Client: The target is UPF0225 protein Ga0123461_0408 from Zetaproteobacteria, and the design is a 79-residue minibinder.

Target sequence: MGTDKTCPCGSGRSFASCCEPTILGAVAVTPEALMRSRYSAYVLGYWDYLHESWHPKTRPSRVSPTSTDWLGLTIVKTTSSTVEFIAGFREDSKVMVLHETSRFEQVDGNWRYLDGDCDVSEAGRNSSCPCGSGVKTKRCCGRP

Starting design: MRFAFRLPVVISDGGGEPVEYYVNVTYEVDEDGNRSYKFKRGPYYPDDERAPLPDLDDLPADALAELRRAMDRIVRLIQ

The two are predicted to dock like this:
């Protein structure tokens, strides 16, 4: 069922009105909608959805459950077929940044995640926190 | 320190048998201990630009530990 909780994707909408319908089978209208739904799926553990929303040509043979501590998603730029985003995650008490430009294609009218150029680094202590709060990392997710 | 290496990825394209491909990764730890790595998340191909794994016996212990940690992180992000 839907939830009143705020969507993990950072849209400001509830999960039930943002990503949940797409995860449950509604067609994503845009690459951004698909990307947001895939991020929420990583946060909430919808592994079969991640596999199904992947382009058949590039999907891994399985999507294994993982427990990545995702901190937030920020959409940087979109085109008709790409999404550039930043996702924060925590590993071993370090705040990390995934910076990806993801590419998407339609398969039978449904957007699918094709591939992406990924750059992963540690968040700078004095840089804006990758969670999207607008606060320096050392004052936000990077607090001891 | 800086490493260039490759990771195997198994892709199923609807055929009967999965196909093993490789992702080229560059991993770097700067003088302040900040870690970064770049890779392409699919498509995964065995291509001519792949970097072999370094000879692990020739690495200092601290470099080997960092390489192992980087590979573990990248594997979780690539799938």
């Amino acid at each position: 069922m839907g939830t009143d909780k705020t969507c993990p994707c950072g849209s400001g909408r509830s999960f039930a009105s943002c990503c949940e319908p797409t995860i449950l089978g509604a067609v994503a209208v845009t690459p951004e909608a698909l990307m947001r739904s895939r991020y929420s799926a990583y946060v909430l553990g919808y592994w079969d959805y991640l596999h199904e929303s992947w382009h058949p040509k590039t999907r891994p043979s399985r999507v294994s459950p993982t427990s990545t501590d995702w901190l937030g998603l920020t959409i940087v730029k979109t085109t008709s077929s790409t999404v550039e985003f930043i996702a924060g995650f925590r590993e071993d008490s370090k705040v990390m940044v995934l910076h990806e430009t993801s590419r998407f294609e339609q398969v039978d009218g449904n957007w699918r995640y094709l591939d992406g150029d990924c750059d992963v680094s540690e968040a700078g202590r004095n840089s804006s926190c990758p969670c999207g709060s607008g606060v320096k990392t050392k004052r936000c997710c990077g607090r001891p | 320190m800086r490493f260039a290496f490759r990771l195997p990825v198994v892709i199923s394209d609807g055929g009967g048998e999965p196909v093993e491909y490789y992702v080229n990764v560059t991993y770097e730890v700067d003088e302040d201990g900040n870690r970064s790595y770049k890779f392409k998340r699919g498509p995964y191909y065995p291509d001519d630009e792949r970097a072999p794994l370094p000879d692990l016996d020739d690495l200092p212990a601290d470099a080997l530990a960092e390489l192992r940690r980087a590979m573990d992180r990248i594997v979780r992000l690539i799938q």

How does it sit on the target?

Consultant: The predictions give it no reliable placement, so it has no contacts to describe. All structures and binding outcomes here are computed, with no affinity measurements behind them.

Client: What do the binder mutations K38V and G42N do?

Consultant: They are expected to reduce affinity. The third strand loses a positive charge, and the following loop loses a flexible glycine. Neither design has a dependable pose, so contacts cannot explain the result.

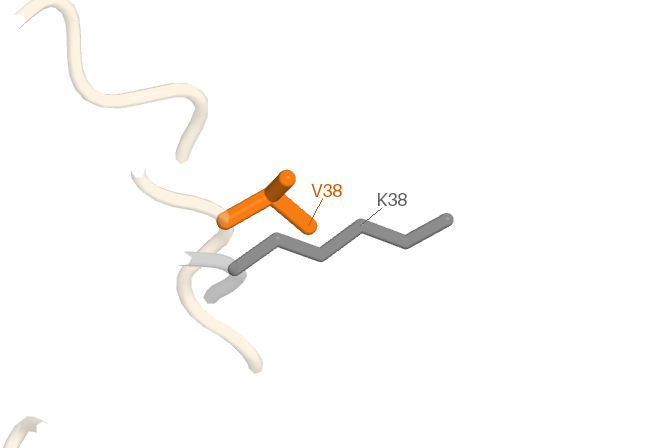
K38V, with the old binder overlaid on the new pose, shows the old side chain in gray and the new in orange; target residues, blue in close-ups, are too distant to appear here. In every panel, a dashed line is a polar contact in that particular model; the text counts only contacts that most of the models share.

Client: How about S36T with K40M, both in the binder's third strand?

Consultant: Predicted affinity is lower than for the start. Threonine generally suits strands, and methionine keeps much of lysine's length without the charge, but the binder's placement stays uncertain.

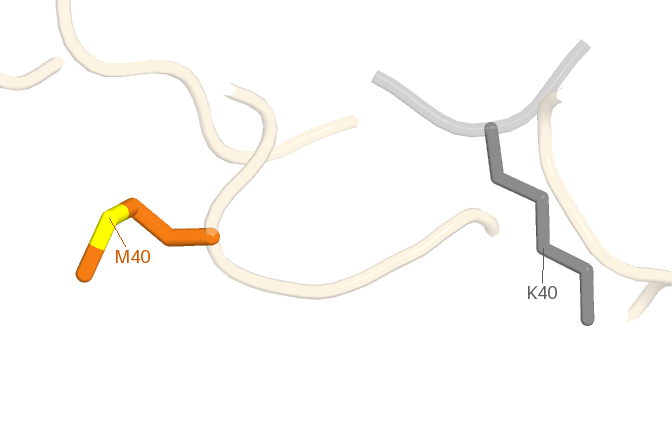
K40M, with the old binder overlaid on the new pose and no target residue near enough to draw.

Client: And F39V with Q79R?

Consultant: This mutant is inferior to the start by the score. It shrinks an aromatic side chain in the third strand and adds a positive charge at the binder's C-terminus. No trustworthy pose shows which matters.

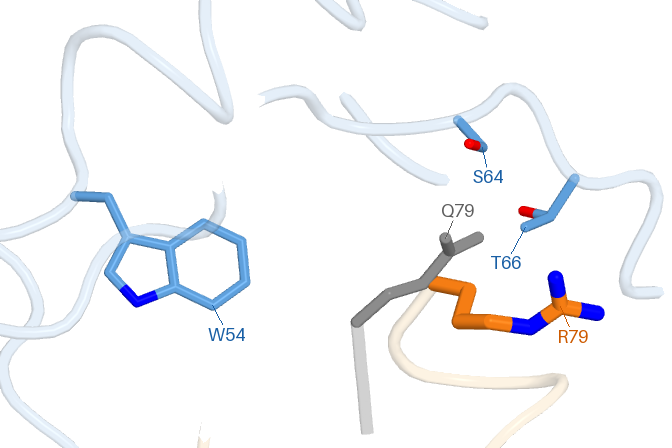
Q79R with target residues Trp54, Ser64 and Thr66.

Client: What happens with R41N and L77V?

Consultant: The pair is predicted to diminish binding. The binder's third strand loses a long, charged side chain, and its helix takes valine, usually a poorer helix former than leucine. The interface remains undefined.

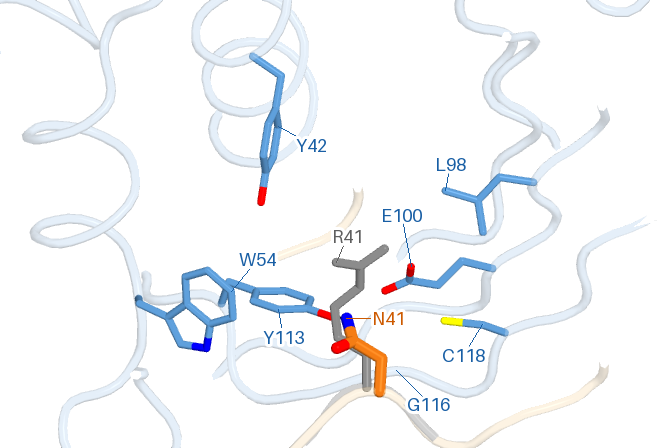
R41N with target residues including Trp54, Glu100 and Tyr113.

Client: What about F39I and Y44N?

Consultant: They are predicted to be deleterious. The binder gives up two aromatic rings, one in the third strand and one in the next loop, though I cannot assign target contacts to either.

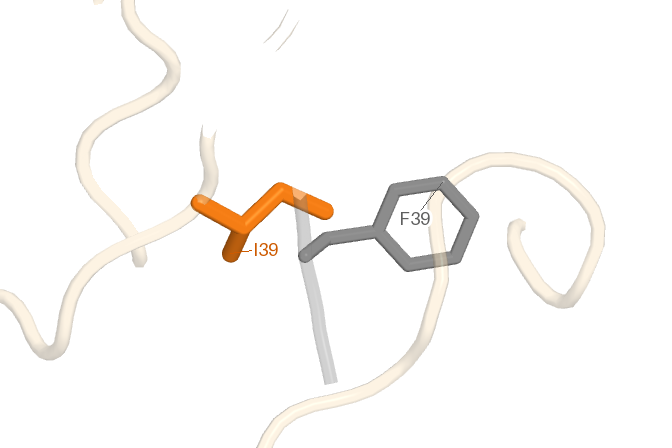
F39I, with the old binder superposed on the new pose and no target residue within drawing range.

Client: How do K40N and R73K compare with the start?

Consultant: Predicted affinity is lower. The strand position becomes short and neutral, while the helix position stays positive. With no settled placement before or after, the cause is unclear.

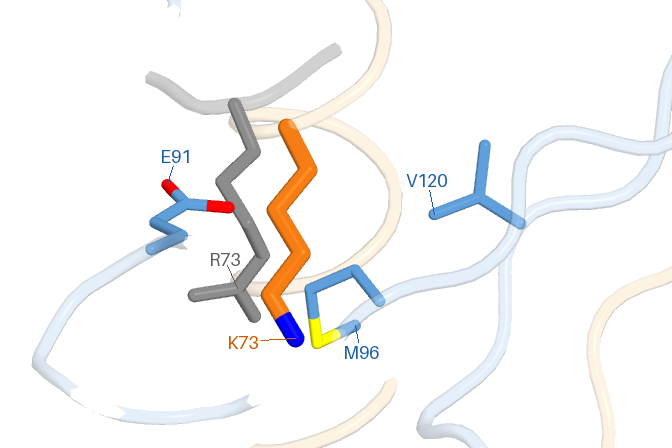
R73K with target residues Glu91, Met96 and Val120.

Client: And K40A with R76K?

Consultant: This mutant is expected to reduce affinity. Alanine removes most of a strand side chain, and lysine keeps the helix charge with fewer hydrogen-bond donors. There are no dependable contacts to compare.

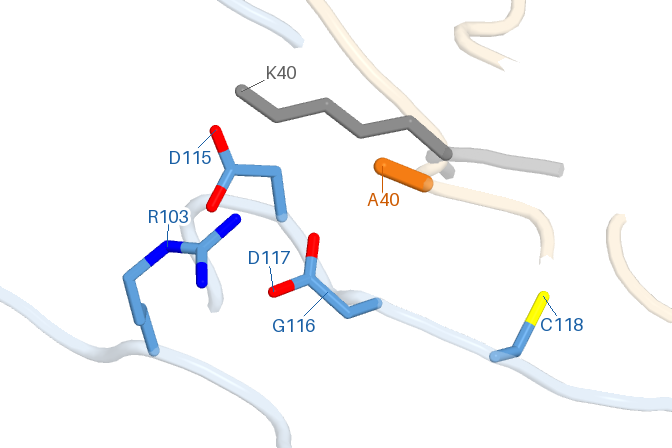
K40A with target residues including Arg103, Asp115 and Asp117.

Client: What do the neighboring mutations Y37M and K38N do?

Consultant: They are predicted to diminish binding. Replacing tyrosine and introducing asparagine could make the binder's third strand less stable, but that is an inference from general chemistry, since the pose is unresolved.

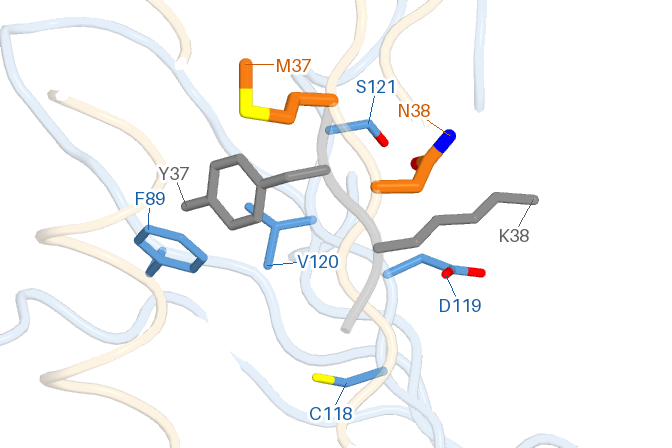
Y37M and K38N with target residues including Asp119, Val120 and Ser121.

Client: How about S12Q with R35P?

Consultant: The mutant is inferior to the start by the score. Glutamine lengthens a polar loop side chain, and proline removes a backbone hydrogen-bond donor from the third strand. No clear docking position emerges.

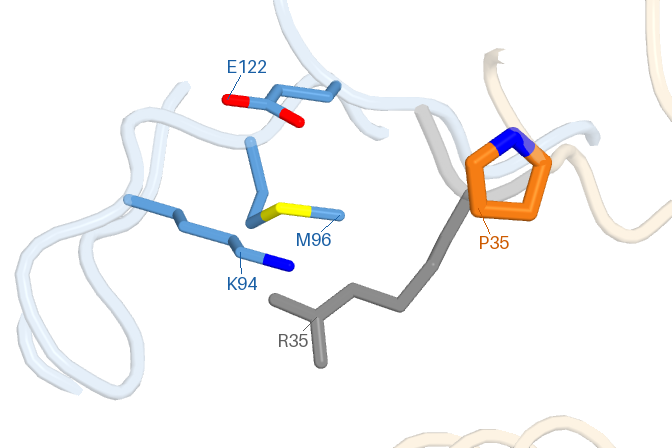
R35P with target residues Lys94, Met96 and Glu122.

Client: And R35P paired with K38R?

Consultant: Predicted affinity is lower here too, and the placement is still uncertain. Proline may suit this strand poorly, but neither mutant isolates it.

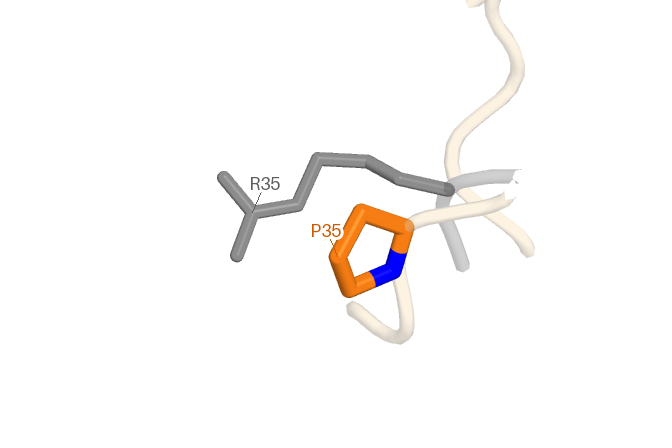
R35P, with the old binder overlaid on the new pose and no target residue close enough to show.

Client: What about R41Q and L77R?

Consultant: They are predicted to be deleterious. The third strand loses a positive charge, and the helix gains one in place of a hydrophobic side chain. Contacts offer no explanation, and the start remains the best design so far.

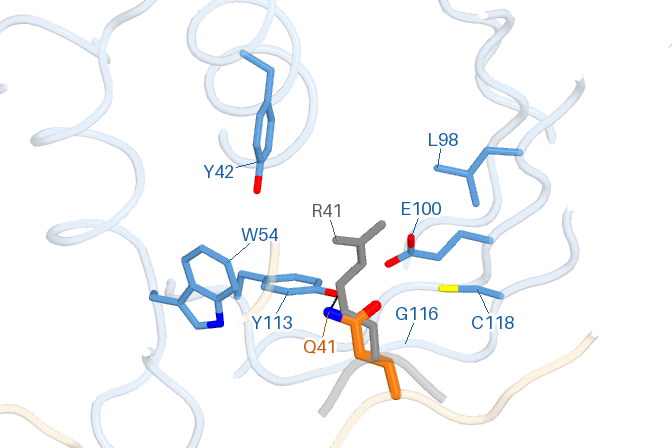
R41Q with target residues including Trp54, Glu100 and Tyr113.

Client: What happens with V10E, S12Y, L53N and R73L together?

Consultant: They are expected to enhance affinity greatly, and the binder goes from an uncertain placement to a well-defined one. Its Glu10, in the first strand, pairs backbone to backbone with target Ser61 and has further hydrogen bonding to that residue. Binder Tyr12, in the adjoining loop, rests against the same serine.

In the binder's helix, Leu73 lies against target Phe89 and Glu91, and leucine plausibly suits that aromatic ring better than a charged arginine does. Binder Asn53, in a loop, makes no lasting target contact. No single mutation can take the credit, and all four carry forward in the best design so far.

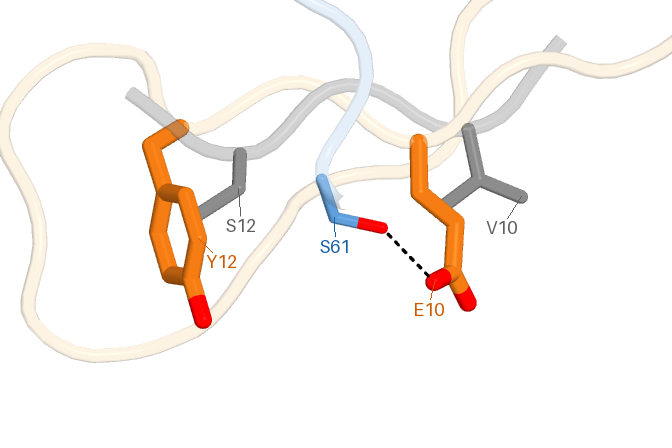
S12Y and V10E with target residue Ser61.

Client: From that design, what do E10Y, P18Y, R41F and Y44N do?

Consultant: Predicted affinity is far lower, and the defined pose disappears. In the best design so far, binder Arg41 lies against target Trp54, Tyr113 and Cys118. It also forms a salt bridge with target Glu100, a hydrogen bond with Tyr113 and a backbone pairing with Gly116. Phenylalanine could offer packing, but cannot reproduce arginine's charge or side-chain hydrogen bonds.

The mutant also replaces binder Glu10, the partner of target Ser61, whereas binder Pro18 and Tyr44 only graze target Ser61 and Thr58, respectively. Losing the arginine is a plausible cause, though not an isolated one. None of these mutations is kept.

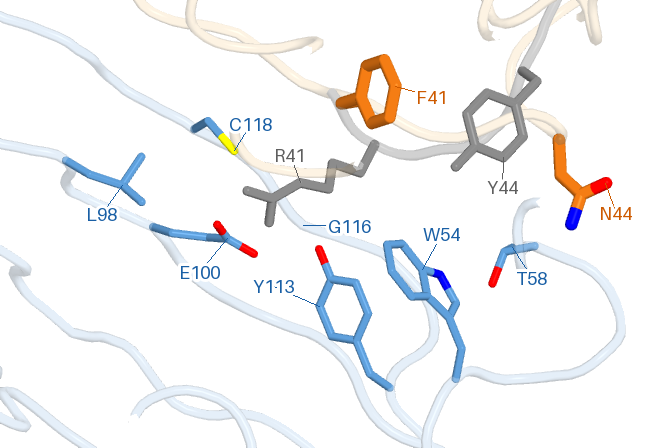
R41F and Y44N with target residues including Trp54, Thr58, Glu100 and Tyr113.

Client: How about I11V with P43S?

Consultant: The pair is predicted to boost binding, and both join the best design so far. In the binder's first strand, Ile11 leans on target Thr58, while the smaller Val11 just brushes target Arg59, Pro60 and Ser61. Binder loop position 43 has only marginal contact with target Asp115, as either proline or serine.

Elsewhere, binder Glu10 gains a backbone hydrogen bond to target Ser61, and binder Lys40 and Leu77 settle against target Asp115 and Phe89, respectively. Binder Arg35 loses its backbone pairing with target Glu122, and binder Gln79 its packing with target Thr66. The benefit may come from a small reseating of the whole interface.

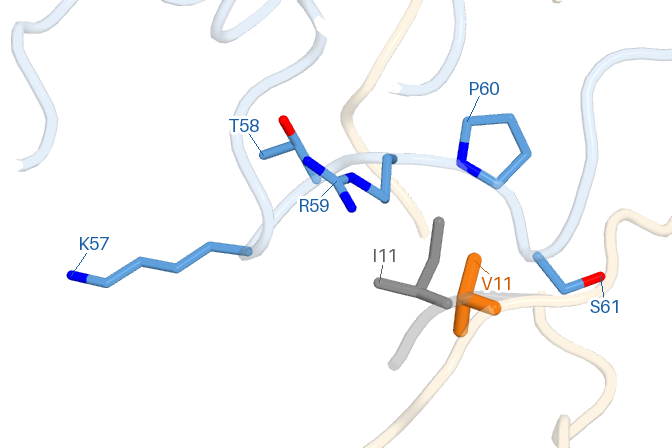
I11V with target residues Lys57, Thr58, Arg59, Pro60 and Ser61.

Client: And R35Y with K40T?

Consultant: They are expected to reduce affinity sharply, so neither is kept. Binder Arg35 forms a salt bridge with target Glu122, which neutral tyrosine cannot replace. Binder Lys40 rests against target Asp115, but also sits near the like charge of target Arg103. Threonine would remove that repulsion, yet the mutant has no reliable pose, suggesting that the lost interactions outweigh any relief.

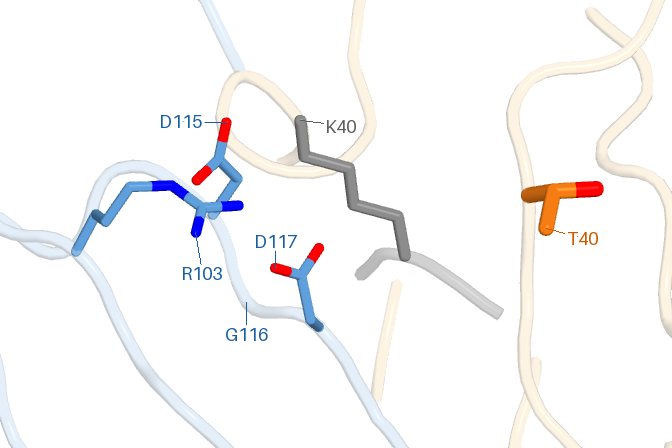
K40T, with the mutant overlaid on the earlier design's pose, beside target Arg103, Asp115, Gly116 and Asp117.

Client: What do R41Y and S43H do?

Consultant: They are predicted to be strongly deleterious, leaving the best design so far unchanged. Binder Ser43 only skims target Asp115, while binder Arg41 nestles among target Trp54, Tyr113 and Cys118 and pairs its charge with Glu100. Both mutants with an aromatic ring at position 41 lose their defined placement. That suggests the site favors a long, positive side chain, although each carries other mutations.

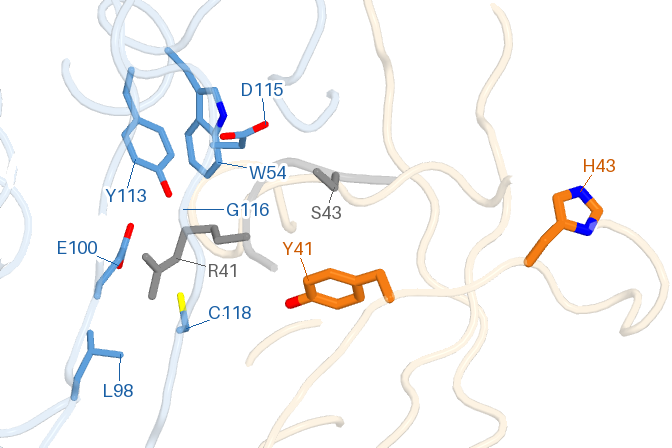
R41Y and S43H, overlaid on the earlier design's pose, with target residues including Trp54, Glu100, Tyr113 and Asp115.

Client: What about Y37P with L73F?

Consultant: This mutant is far inferior by the score and is dropped. Binder Tyr37 both packs against target Val120 and hydrogen-bonds to it backbone to backbone. Proline lacks the aromatic ring and the amide hydrogen, so it probably disrupts that strand pairing. Phenylalanine might also crowd the place where binder Leu73 meets target Phe89 and Glu91. The mutant's pose is too uncertain to distinguish these explanations.

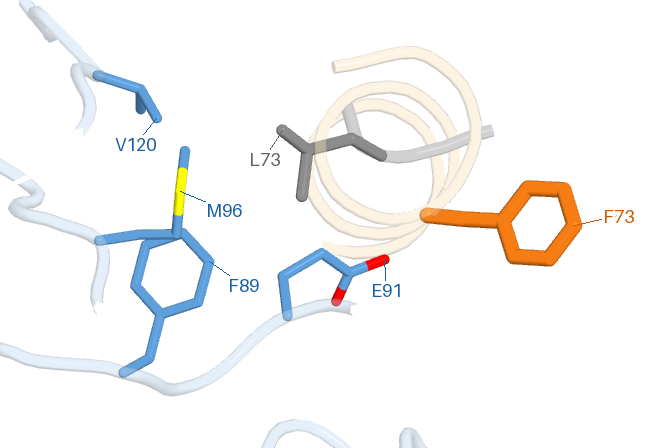
L73F, overlaid on the earlier design's pose, with target Phe89, Glu91, Met96 and Val120.

Client: How do F3I and L7Q fare?

Consultant: They are predicted to be beneficial, and both are kept. Neither first-strand position has a persistent target contact before or after, so any effect is presumably indirect. In the third strand, binder Arg35 regains its backbone pairing with target Glu122 and adds further hydrogen bonding there, while binder Ser36 comes to rest on target Ser121. Binder Leu77 loses its packing with target Phe89. The contacts do not reveal how the mutations cause these shifts.

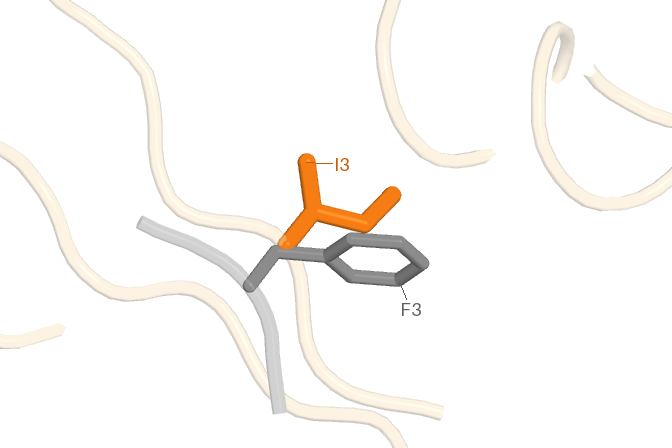
F3I, with no target residue near enough to draw.

Client: Which design is best overall?

Consultant: It is the one carrying F3I, L7Q, V10E, I11V, S12Y, P43S, L53N and R73L. Its predicted affinity is far higher than the start's, and its interface is modelled with confidence.

Final design: MRIAFRQPVEVYDGGGEPVEYYVNVTYEVDEDGNRSYKFKRGSYYPDDERAPNPDLDDLPADALAELRRAMDLIVRLIQ

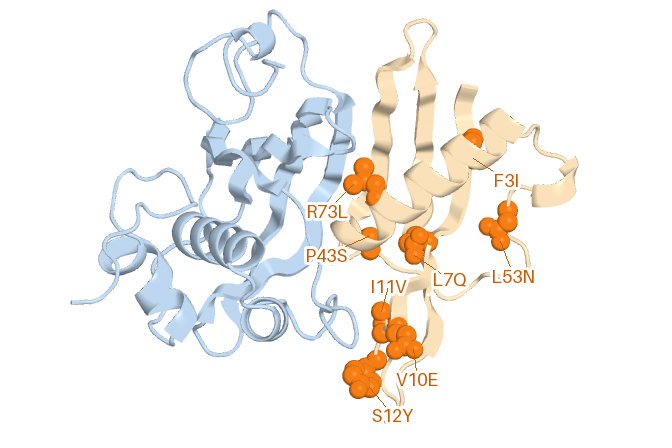
The whole final complex, with the target pale blue, the binder pale orange and the side chains that differ from the start as orange spheres.

Client: So what does this target want from a binder?

Consultant: The predictions favor a strand that pairs with the target's own. Binder Arg35, Tyr37, Phe39 and Arg41 make backbone hydrogen bonds with target Glu122, Val120, Cys118 and Gly116, respectively. The two aromatic side chains cover target Val120 and Cys118. Positive side chains at binder positions 35, 38 and 41 meet target Glu122, Asp119 and Glu100, with the arginine at 41 also lying against target Trp54 and Tyr113.

They also favor a hold on the target loop around Ser61. Binder Val9 packs against target Pro60, binder Tyr12 against Ser61, and the acidic binder Glu10 combines backbone pairing to Ser61 with a salt bridge to target Arg62.

On the helix, the favored pattern mixes hydrophobic and positive side chains. Binder Leu73 and Leu77 cover target Phe89 and Trp70, while binder Arg69 and Arg76 pair with target Asp92 and Glu91. Just beyond it, the polar binder Gln79 hydrogen-bonds with target Tyr42 and Ser64.

Because the mutations all come in groups, the cautions are inferences. The predictions disfavor proline in the pairing strand, replacement of binder Arg35 or Arg41, loss of the lysines at binder positions 38 and 40, and smaller side chains in place of binder Phe39.